The target is a PRC-barrel domain containing protein from Pseudomonas sp.

Target sequence: MAQMQEAARQLVEAKISGLNVASRDGDKLGHVNSLLVDKNSGQTVYAVLSLSGFLGLNKSYYPVPFHVLAYGVAEDDYVLTLDRRLLEGGPSWSNNPPDFDQSYADRVTSYYSSAPQV

Starting binder, the first reference: SIITVKEIIDFMEKNKNDPKKIVSFLTKVGEELAKNPELLKELMRELFKNYEESKFFKVILRFFVQLRELKKGEKAEDIAKIMVKAFKKAI

Modelled complex:
């Protein structure tokens, strides 16, 4: 049944601690700062990565669609399944976080959907 | 009985000195939620609506998120063990 009476979608930032993010090659990149979760459905839409400023990255926070992270239960970490150089051209910030709304989530998704896959 | 966020919090607080008991409880909860995505969705909503200020918010959210992303062949027990380790460090 279509849910026409659902509240407008709201993304809430859920801060989680201690989850490392690694490259496909096993290099540590940083950690997950937070997840952006649809408050009404509970679906995780994207993750905000806090990265340590490796080559080509000059911002502190990089949102990525959640599906590009692979969670490893054994090591309790995430692996970025994209070429990490794609982060350089994507949305990011250091001091001025965006409004975490659906429009911003769409921009994150659009960038990574249009970027070359390796 | 119906699983609620309050029940999870109360059990973890009452049994905080018995990690094996918490692992067993969270395993059973995780197995039920993995089979019932609508219940998991309702508990996520309850968590954000009523328990955002709880000291257990981050641990329970992480538990629910990991259950939702569980891959084939992964077990709720493995997630429960990780959560108990994280819970002990947060205390």
């Amino acid at each position: 049944m279509a849910q026409m009476q659902e509240a407008a979608r709201q993304l809430v930032e859920a801060k989680i601690s201690g989850l490392n993010v690694a490259s496909r090659d096993g290099d540590k990149l940083g950690h997950v700062n937070s997840l952006l979760v649809d408050k009404n459905s509970g679906q995780t839409v994207y993750a905000v990565l806090s990265l340590s400023g490796f080559l080509g990255l000059n911002k502190s926070y990089y949102p990525v669609p959640f599906h590009v992270l692979a969670y490893g239960v054994a090591e309790d970490d995430y692996v970025l399944t994209l070429d990490r150089r794609l982060l350089e051209g994507g949305p990011s910030w250091s001091n001025n976080p965006p409004d975490f709304d659906q429009s911003y989530a769409d921009r994150v998704t659009s960038y990574y959907s249009s970027a070359p896959q390796v | 009985s119906i699983i609620t966020v309050k029940e999870i919090i109360d059990f973890m607080e009452k049994n905080k000195n018995d990690p094996k008991k918490i692992v067993s409880f969270l395993t059973k909860v995780g197995e039920e939620l993995a089979k019932n995505p609508e219940l998991l969705k309702e508990l996520m909503r309850e968590l954000f609506k009523n328990y955002e200020e709880s000291k257990f918010f981050k641990v329970i959210l992480r538990f629910f998120v990991q259950l939702r992303e569980l891959k084939k062949g992964e077990k709720a027990e493995d997630i429960a063990k990780i959560m108990v380790k994280a819970f002990k460090k947060a205390i």

Every structure and every binding effect described here was computed, not measured in a laboratory.

The first step made one change, L61A, in helix 4 of the binder. The variant was predicted to bind more weakly than the reference, which stayed as it was. In the reference, the binder's L61 only grazed the target's A14. The model could not place the variant with confidence, so the new contacts are unknown. A likely reason is that alanine is smaller than leucine and offers less greasy surface to this nonpolar spot.

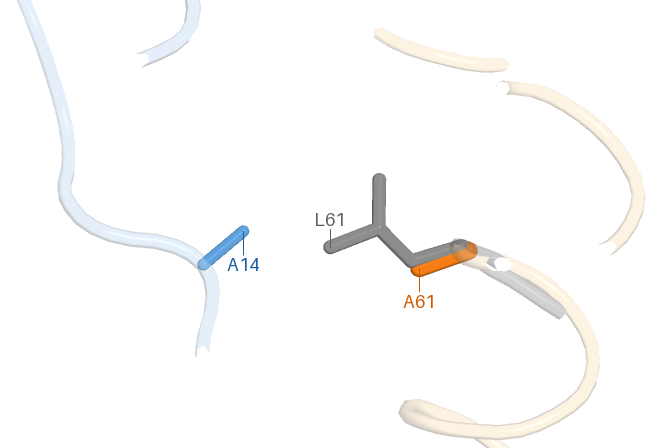
L61A in the binder, with the old side chain in gray, the new one in orange and the target's A14 in blue. These views use one predicted model apiece and draw its polar contacts as dashes; a bond that most other predictions lack is treated as absent in the text.

The second step combined R45P in helix 3 with V65E in helix 4. The predicted effect was negative, and neither change was kept. Before, the binder's R45 hydrogen-bonded to the backbone of the target's N40, while V65 lay against the target's L35 and F66. No reliable pose came back for the variant. Glutamate's charge probably suits the nonpolar pair L35 and F66 poorly, though the two changes came together and their shares cannot be separated.

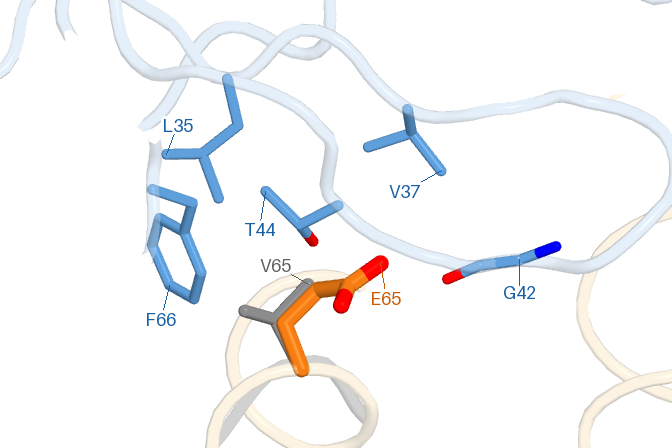
V65E in the binder, near the target's L35, V37, G42, T44 and F66.

Next came four changes at once: F48Y in helix 3, L61A and E69D in helix 4, and E74L in the loop that follows. By the model, this variant was less likely to bind, and the reference was retained. In the reference, F48 filled a nonpolar patch made by the target's V12, A14 and V37, L61 brushed A14, E69 rested on F66, and E74 touched V73. The variant's own contacts could not be read with confidence. Tyrosine would bring a polar hydroxyl to the patch around V12, which may have hurt, but the blame cannot be assigned among four changes.

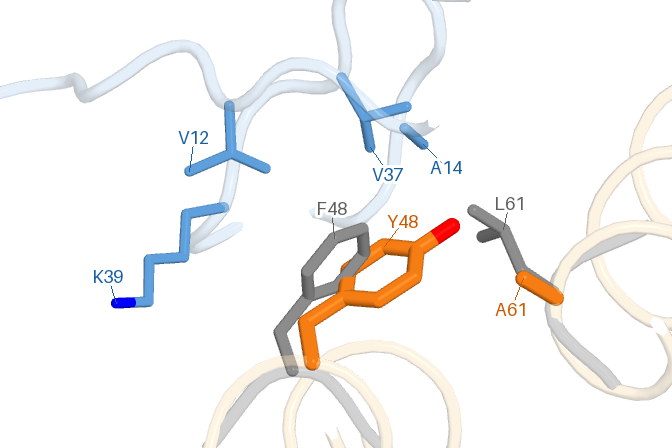
F48Y and L61A in the binder, near the target's V12, A14, V37 and K39.

V65T, a single change in helix 4, followed. It underperformed the reference in silico and was dropped. V65 had been sitting against the target's L35 and F66, and the threonine version gave no dependable pose. Threonine is close to valine in size but carries a hydroxyl, so polarity, more than bulk, is the likely problem beside these two nonpolar residues.

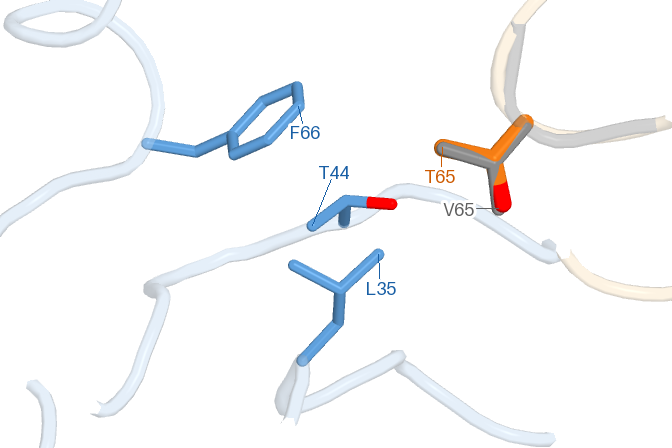
V65T in the binder, near the target's L35, T44 and F66.

The fifth step paired R45E in helix 3 with V65H in helix 4. The pair was expected to reduce affinity, so the reference did not change. It replaced the arginine that bonded to the backbone of the target's N40, and also the valine that covered L35 and F66. Again, the variant could not be placed confidently. Histidine is more polar than valine, which may make it a poor partner for L35 and F66, but the effect of R45E is mixed in.

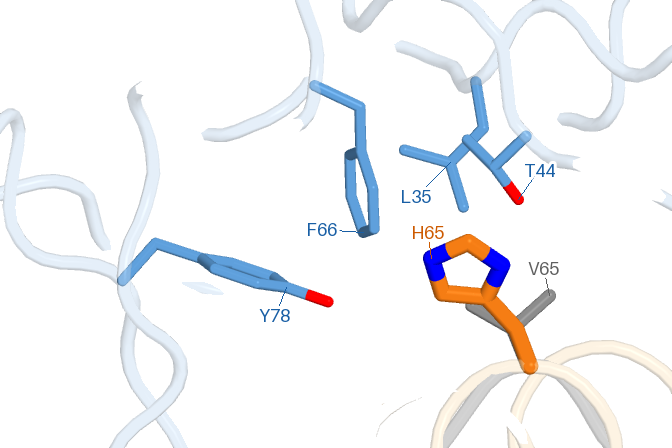
V65H in the binder, near the target's L35, T44, F66 and Y78.

L61F then returned to helix 4 as a lone change. The model predicted weaker binding, and leucine was kept. L61 had made only slight contact with the target's A14, and the phenylalanine variant had no trustworthy pose to compare. Phenylalanine is nonpolar like leucine but bulkier, so the space here may be too tight for it.

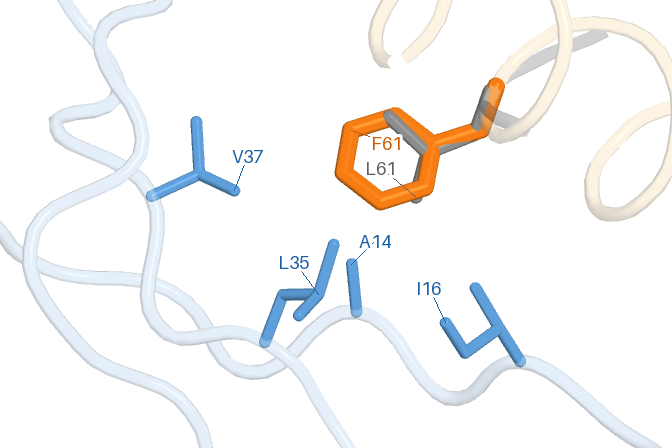
L61F in the binder, near the target's A14, I16, L35 and V37.

The seventh step introduced two arginines, F48R in helix 3 and L61R in helix 4. Its predicted effect was negative, and both were discarded. The reference F48 covered the target's V12, A14 and V37, with L61 close to A14. The variant's placement was too uncertain to show what the arginines did. Putting positive charge against such a nonpolar surface is probably costly, although the step does not tell the two positions apart.

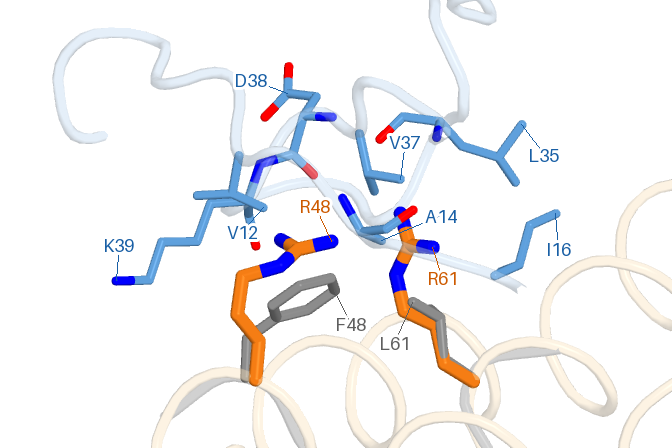
F48R and L61R in the binder, near the target's V12, A14, I16, L35, V37, D38 and K39.

Two neighbors in helix 4 changed together next: R68Q and E69Q. The variant was predicted to bind more tightly and became the new reference, carrying both glutamines. R68 had bonded to the backbone of the target's G42 and touched Q43; Q68 kept the bond to G42. E69 had rested on F66; Q69 touched both F66 and Y71 and added a hydrogen bond to the backbone of L69. Losing glutamate's charge may have made position 69 a better match for these aromatic residues, but the gain belongs to the pair.

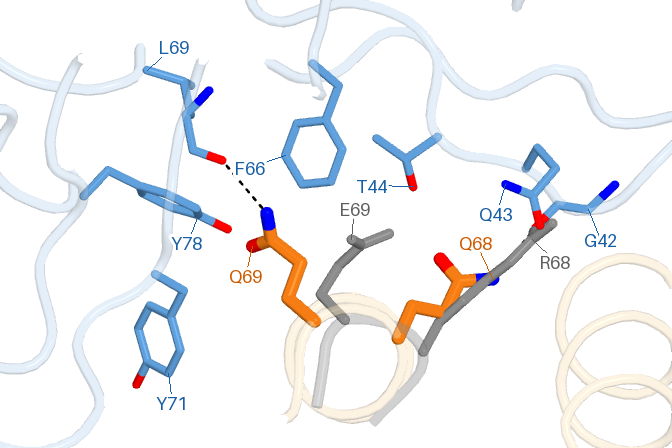
R68Q and E69Q in the binder, near the target's G42, Q43, T44, F66, L69, Y71 and Y78.

Q66N in helix 4 and E74Q in the following loop were tried on that design. The model expected the two to enhance affinity, and both were carried forward. Q66 had touched the target's Y71. N66 reached Y71 and Y78, and hydrogen-bonded to Y78. Position 74 stayed against V73 with either side chain. The added bond to Y78 is a plausible source of the gain, though E74Q also removed a charge and may have contributed.

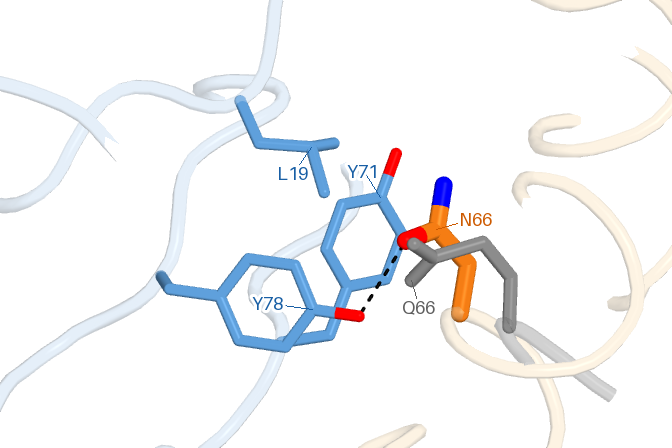
Q66N in the binder, near the target's L19, Y71 and Y78.

The tenth step was K58N, at a position in helix 4. This variant outperformed the reference in silico and replaced it. K58 had come only just within reach of the target's K15, whereas N58 settled against I16. Elsewhere, the binder's L61 gained contact with the target's L35. Removing one of two neighboring positive charges probably eased some repulsion.

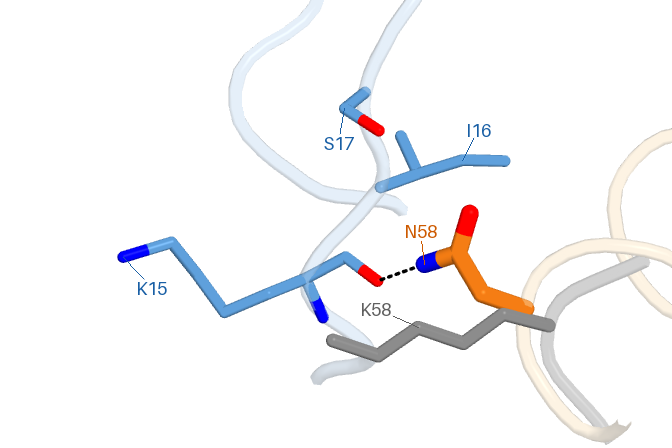
K58N in the binder, near the target's K15, I16 and S17.

After that, R45N in helix 3 was combined with L61P in helix 4. The combination was predicted to bind more weakly, and the reference stood. R45 had touched the target's N40 and S41 and bonded to the backbone of S41; N45 was left with a faint contact to K39. L61 had covered I16 and L35, while P61 kept only I16. The binder's R62 also lost its bond to the backbone of G18. Asparagine is shorter than arginine, which may explain the lost contacts at 45, but the ranking reflects both changes.

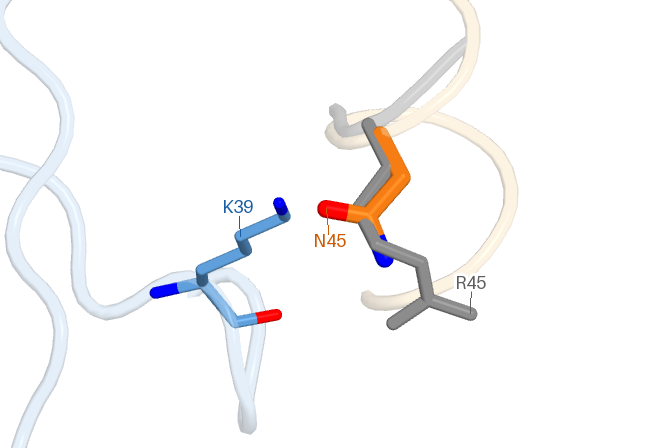
R45N in the binder, near the target's K39.

K88Q, in helix 5, was tested alone. The model saw no real difference in binding, and lysine stayed in the reference. Neither side chain held a steady contact with the target. That fits the flat result: a change of charge this far from the interface would be expected to matter little.

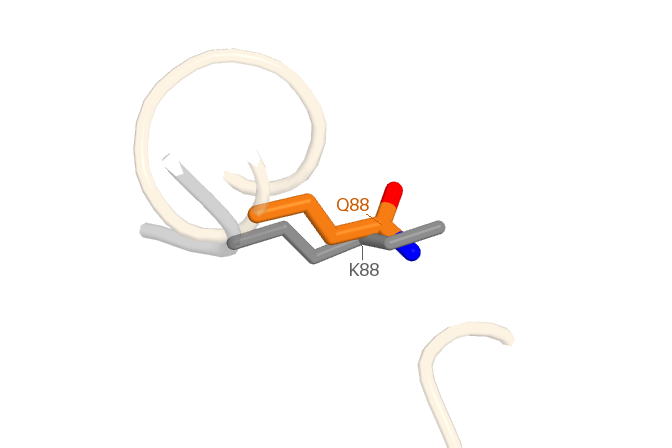
K88Q in the binder, with no target residue close enough to be drawn.

Another step made four changes: E52L in a loop, N66M in helix 4, L70I in the loop after it, and I82L in helix 5. The set was predicted to bind far more weakly, and none of it was kept. N66 had touched the target's Y71 and bonded to Y78; M66 kept Y71 but lost the bond. L82 still touched D76, as I82 had, while positions 52 and 70 lost their marginal contacts with V12 and V73. Methionine cannot replace asparagine's side-chain hydrogen bond, which may account for part of the large drop, but no single change can be held responsible.

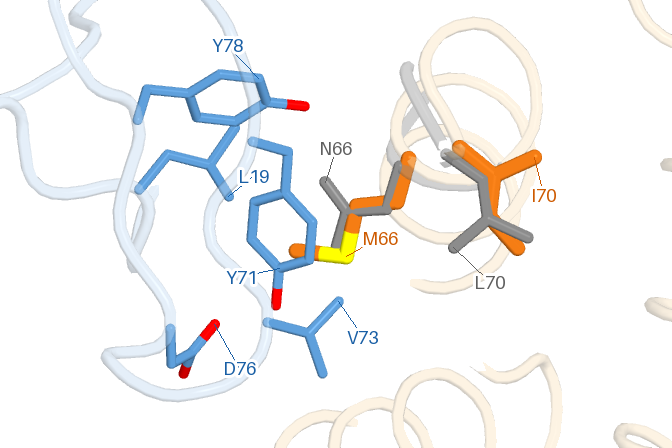
N66M and L70I in the binder, near the target's L19, Y71, V73, D76 and Y78.

K41M and R45L in helix 3 were then joined with N66Q in helix 4 and Q74E in the loop. By the model, the result was less likely to bind, and the reference was unchanged. M41 touched the target's S41 and Q43 in place of G42, and L45 touched K39, N40, S41 and G42 but gave up arginine's bond to the backbone of S41. Q66 kept Y71 but not the bond to Y78, and E74 lost the bond that Q74 had made to the backbone of Y71. More contacts at 41 and 45 did not make up for the missing hydrogen bonds, it seems, though the four effects cannot be separated.

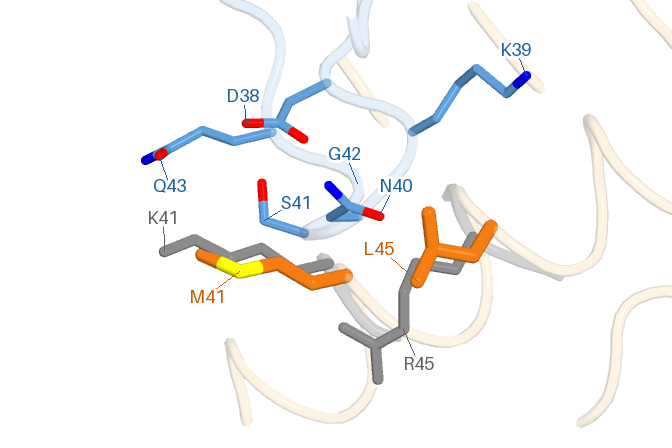
R45L and K41M in the binder, near the target's D38, K39, N40, S41, G42 and Q43.

The next change was K71M, alone in the loop after helix 4. It was expected to reduce affinity, so lysine remained. K71 had barely met the target's A70, while M71 touched A70, Y71 and V79, and its backbone bonded with that of Y71. Meanwhile, the binder's Q74 lost its bond to the backbone of Y71. That loss may have counted, but the contacts alone do not explain why the variant ranked lower.

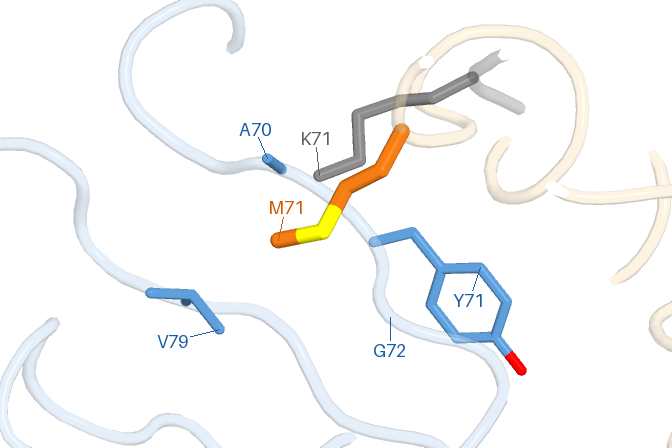
K71M in the binder, near the target's A70, Y71, G72 and V79.

L40Y, in helix 3, was also tried alone. The predicted effect was positive, and tyrosine entered the reference. L40 had no steady contact with the target, but Y40 lay against G42. Around it, the binder's K41 moved to N40 and S41, N58 gained a bond to the backbone of S17, and R45 lost its contact with N40 and its bond to S41. Tyrosine's larger aromatic surface probably helped it reach the loop, at some cost to R45.

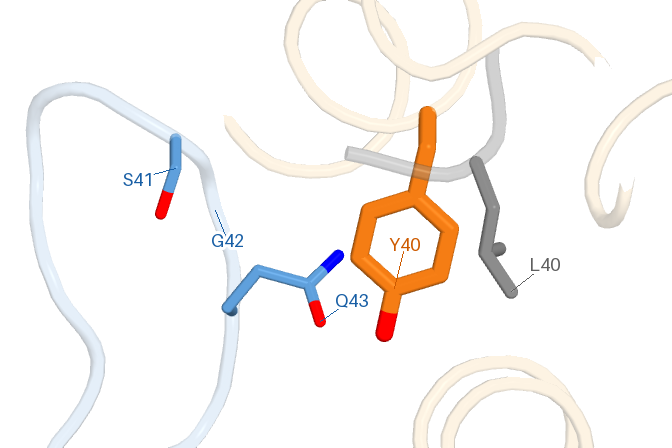
L40Y in the binder, near the target's S41, G42 and Q43.

Four changes followed on that background: I22L in helix 2, R62K in helix 4, and I79F and I82N in helix 5. Together they were predicted to bind more tightly, and all four were adopted. Position 22 had no steady contact before or after. K62 gave up R62's salt bridge with the target's D76 but touched L19 and bonded to the backbone of G18. F79 covered Y71 and V73, where I79 had met only Y71. N82 kept D76 and gained hydrogen bonds to Y71 and to the backbone of V73. The new polar bonds at 82 may have offset the lost salt bridge, but the credit is shared.

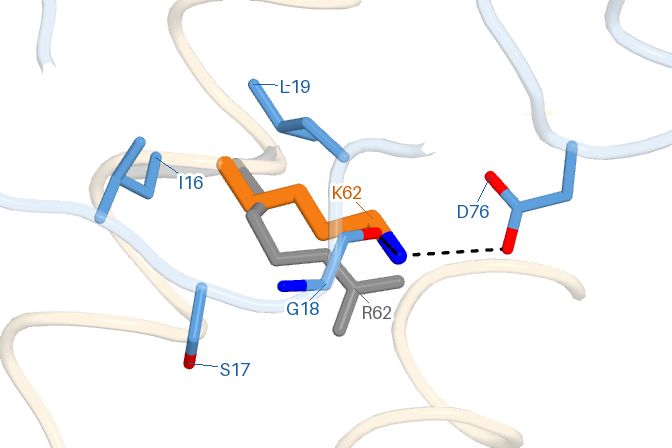
R62K in the binder, near the target's I16, S17, G18, L19 and D76.

This last variant was the best design overall, predicted to bind far more tightly than the starting binder. It combines I22L, L40Y, K58N, R62K, Q66N, R68Q, E69Q, E74Q, I79F and I82N.

Final binder: SIITVKEIIDFMEKNKNDPKKLVSFLTKVGEELAKNPELYKELMRELFKNYEESKFFNVILKFFVNLQQLKKGQKAEDFAKNMVKAFKKAI

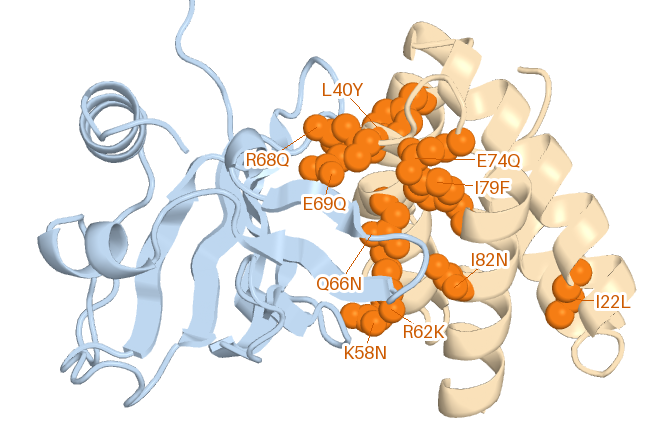
The whole final complex, with the target in pale blue, the binder in pale orange, and the side chains that differ from the start as orange spheres.

The predictions favor a binder with a nonpolar core and a polar, mostly uncharged surround. For the core, they favor F48 against the target's V12, A14 and V37, V65 against L35 and F66, and L61 near I16. Alanine and phenylalanine each ranked lower alone at 61, as did threonine at 65. The evidence for F48 is less direct, because tyrosine and arginine were tried there only alongside other changes.

Around the core, the predictions favor side chains that can hydrogen-bond without carrying a charge. N58 suits the stretch around I16 and S17, and N66 suits Y71 and Y78, where glutamine and methionine appeared only in weaker-ranked combinations. Q68 and Q69 serve the region from Q43 to Y71, and N82 meets Y71 and V73, though these gains came in groups. Aromatic rings look useful at 40, against G42, and perhaps at 79, against Y71 and V73. Charge is not ruled out everywhere: K62 bonds to the backbone of G18, and K71 ranked above methionine.

What the predictions advise against is polar or charged groups facing the nonpolar core, and giving up hydrogen bonds to Y78 or to the target's backbone merely to gain more contact. Every replacement of R45 ranked lower, but always in company, so keeping it is a cautious choice, not a proven need.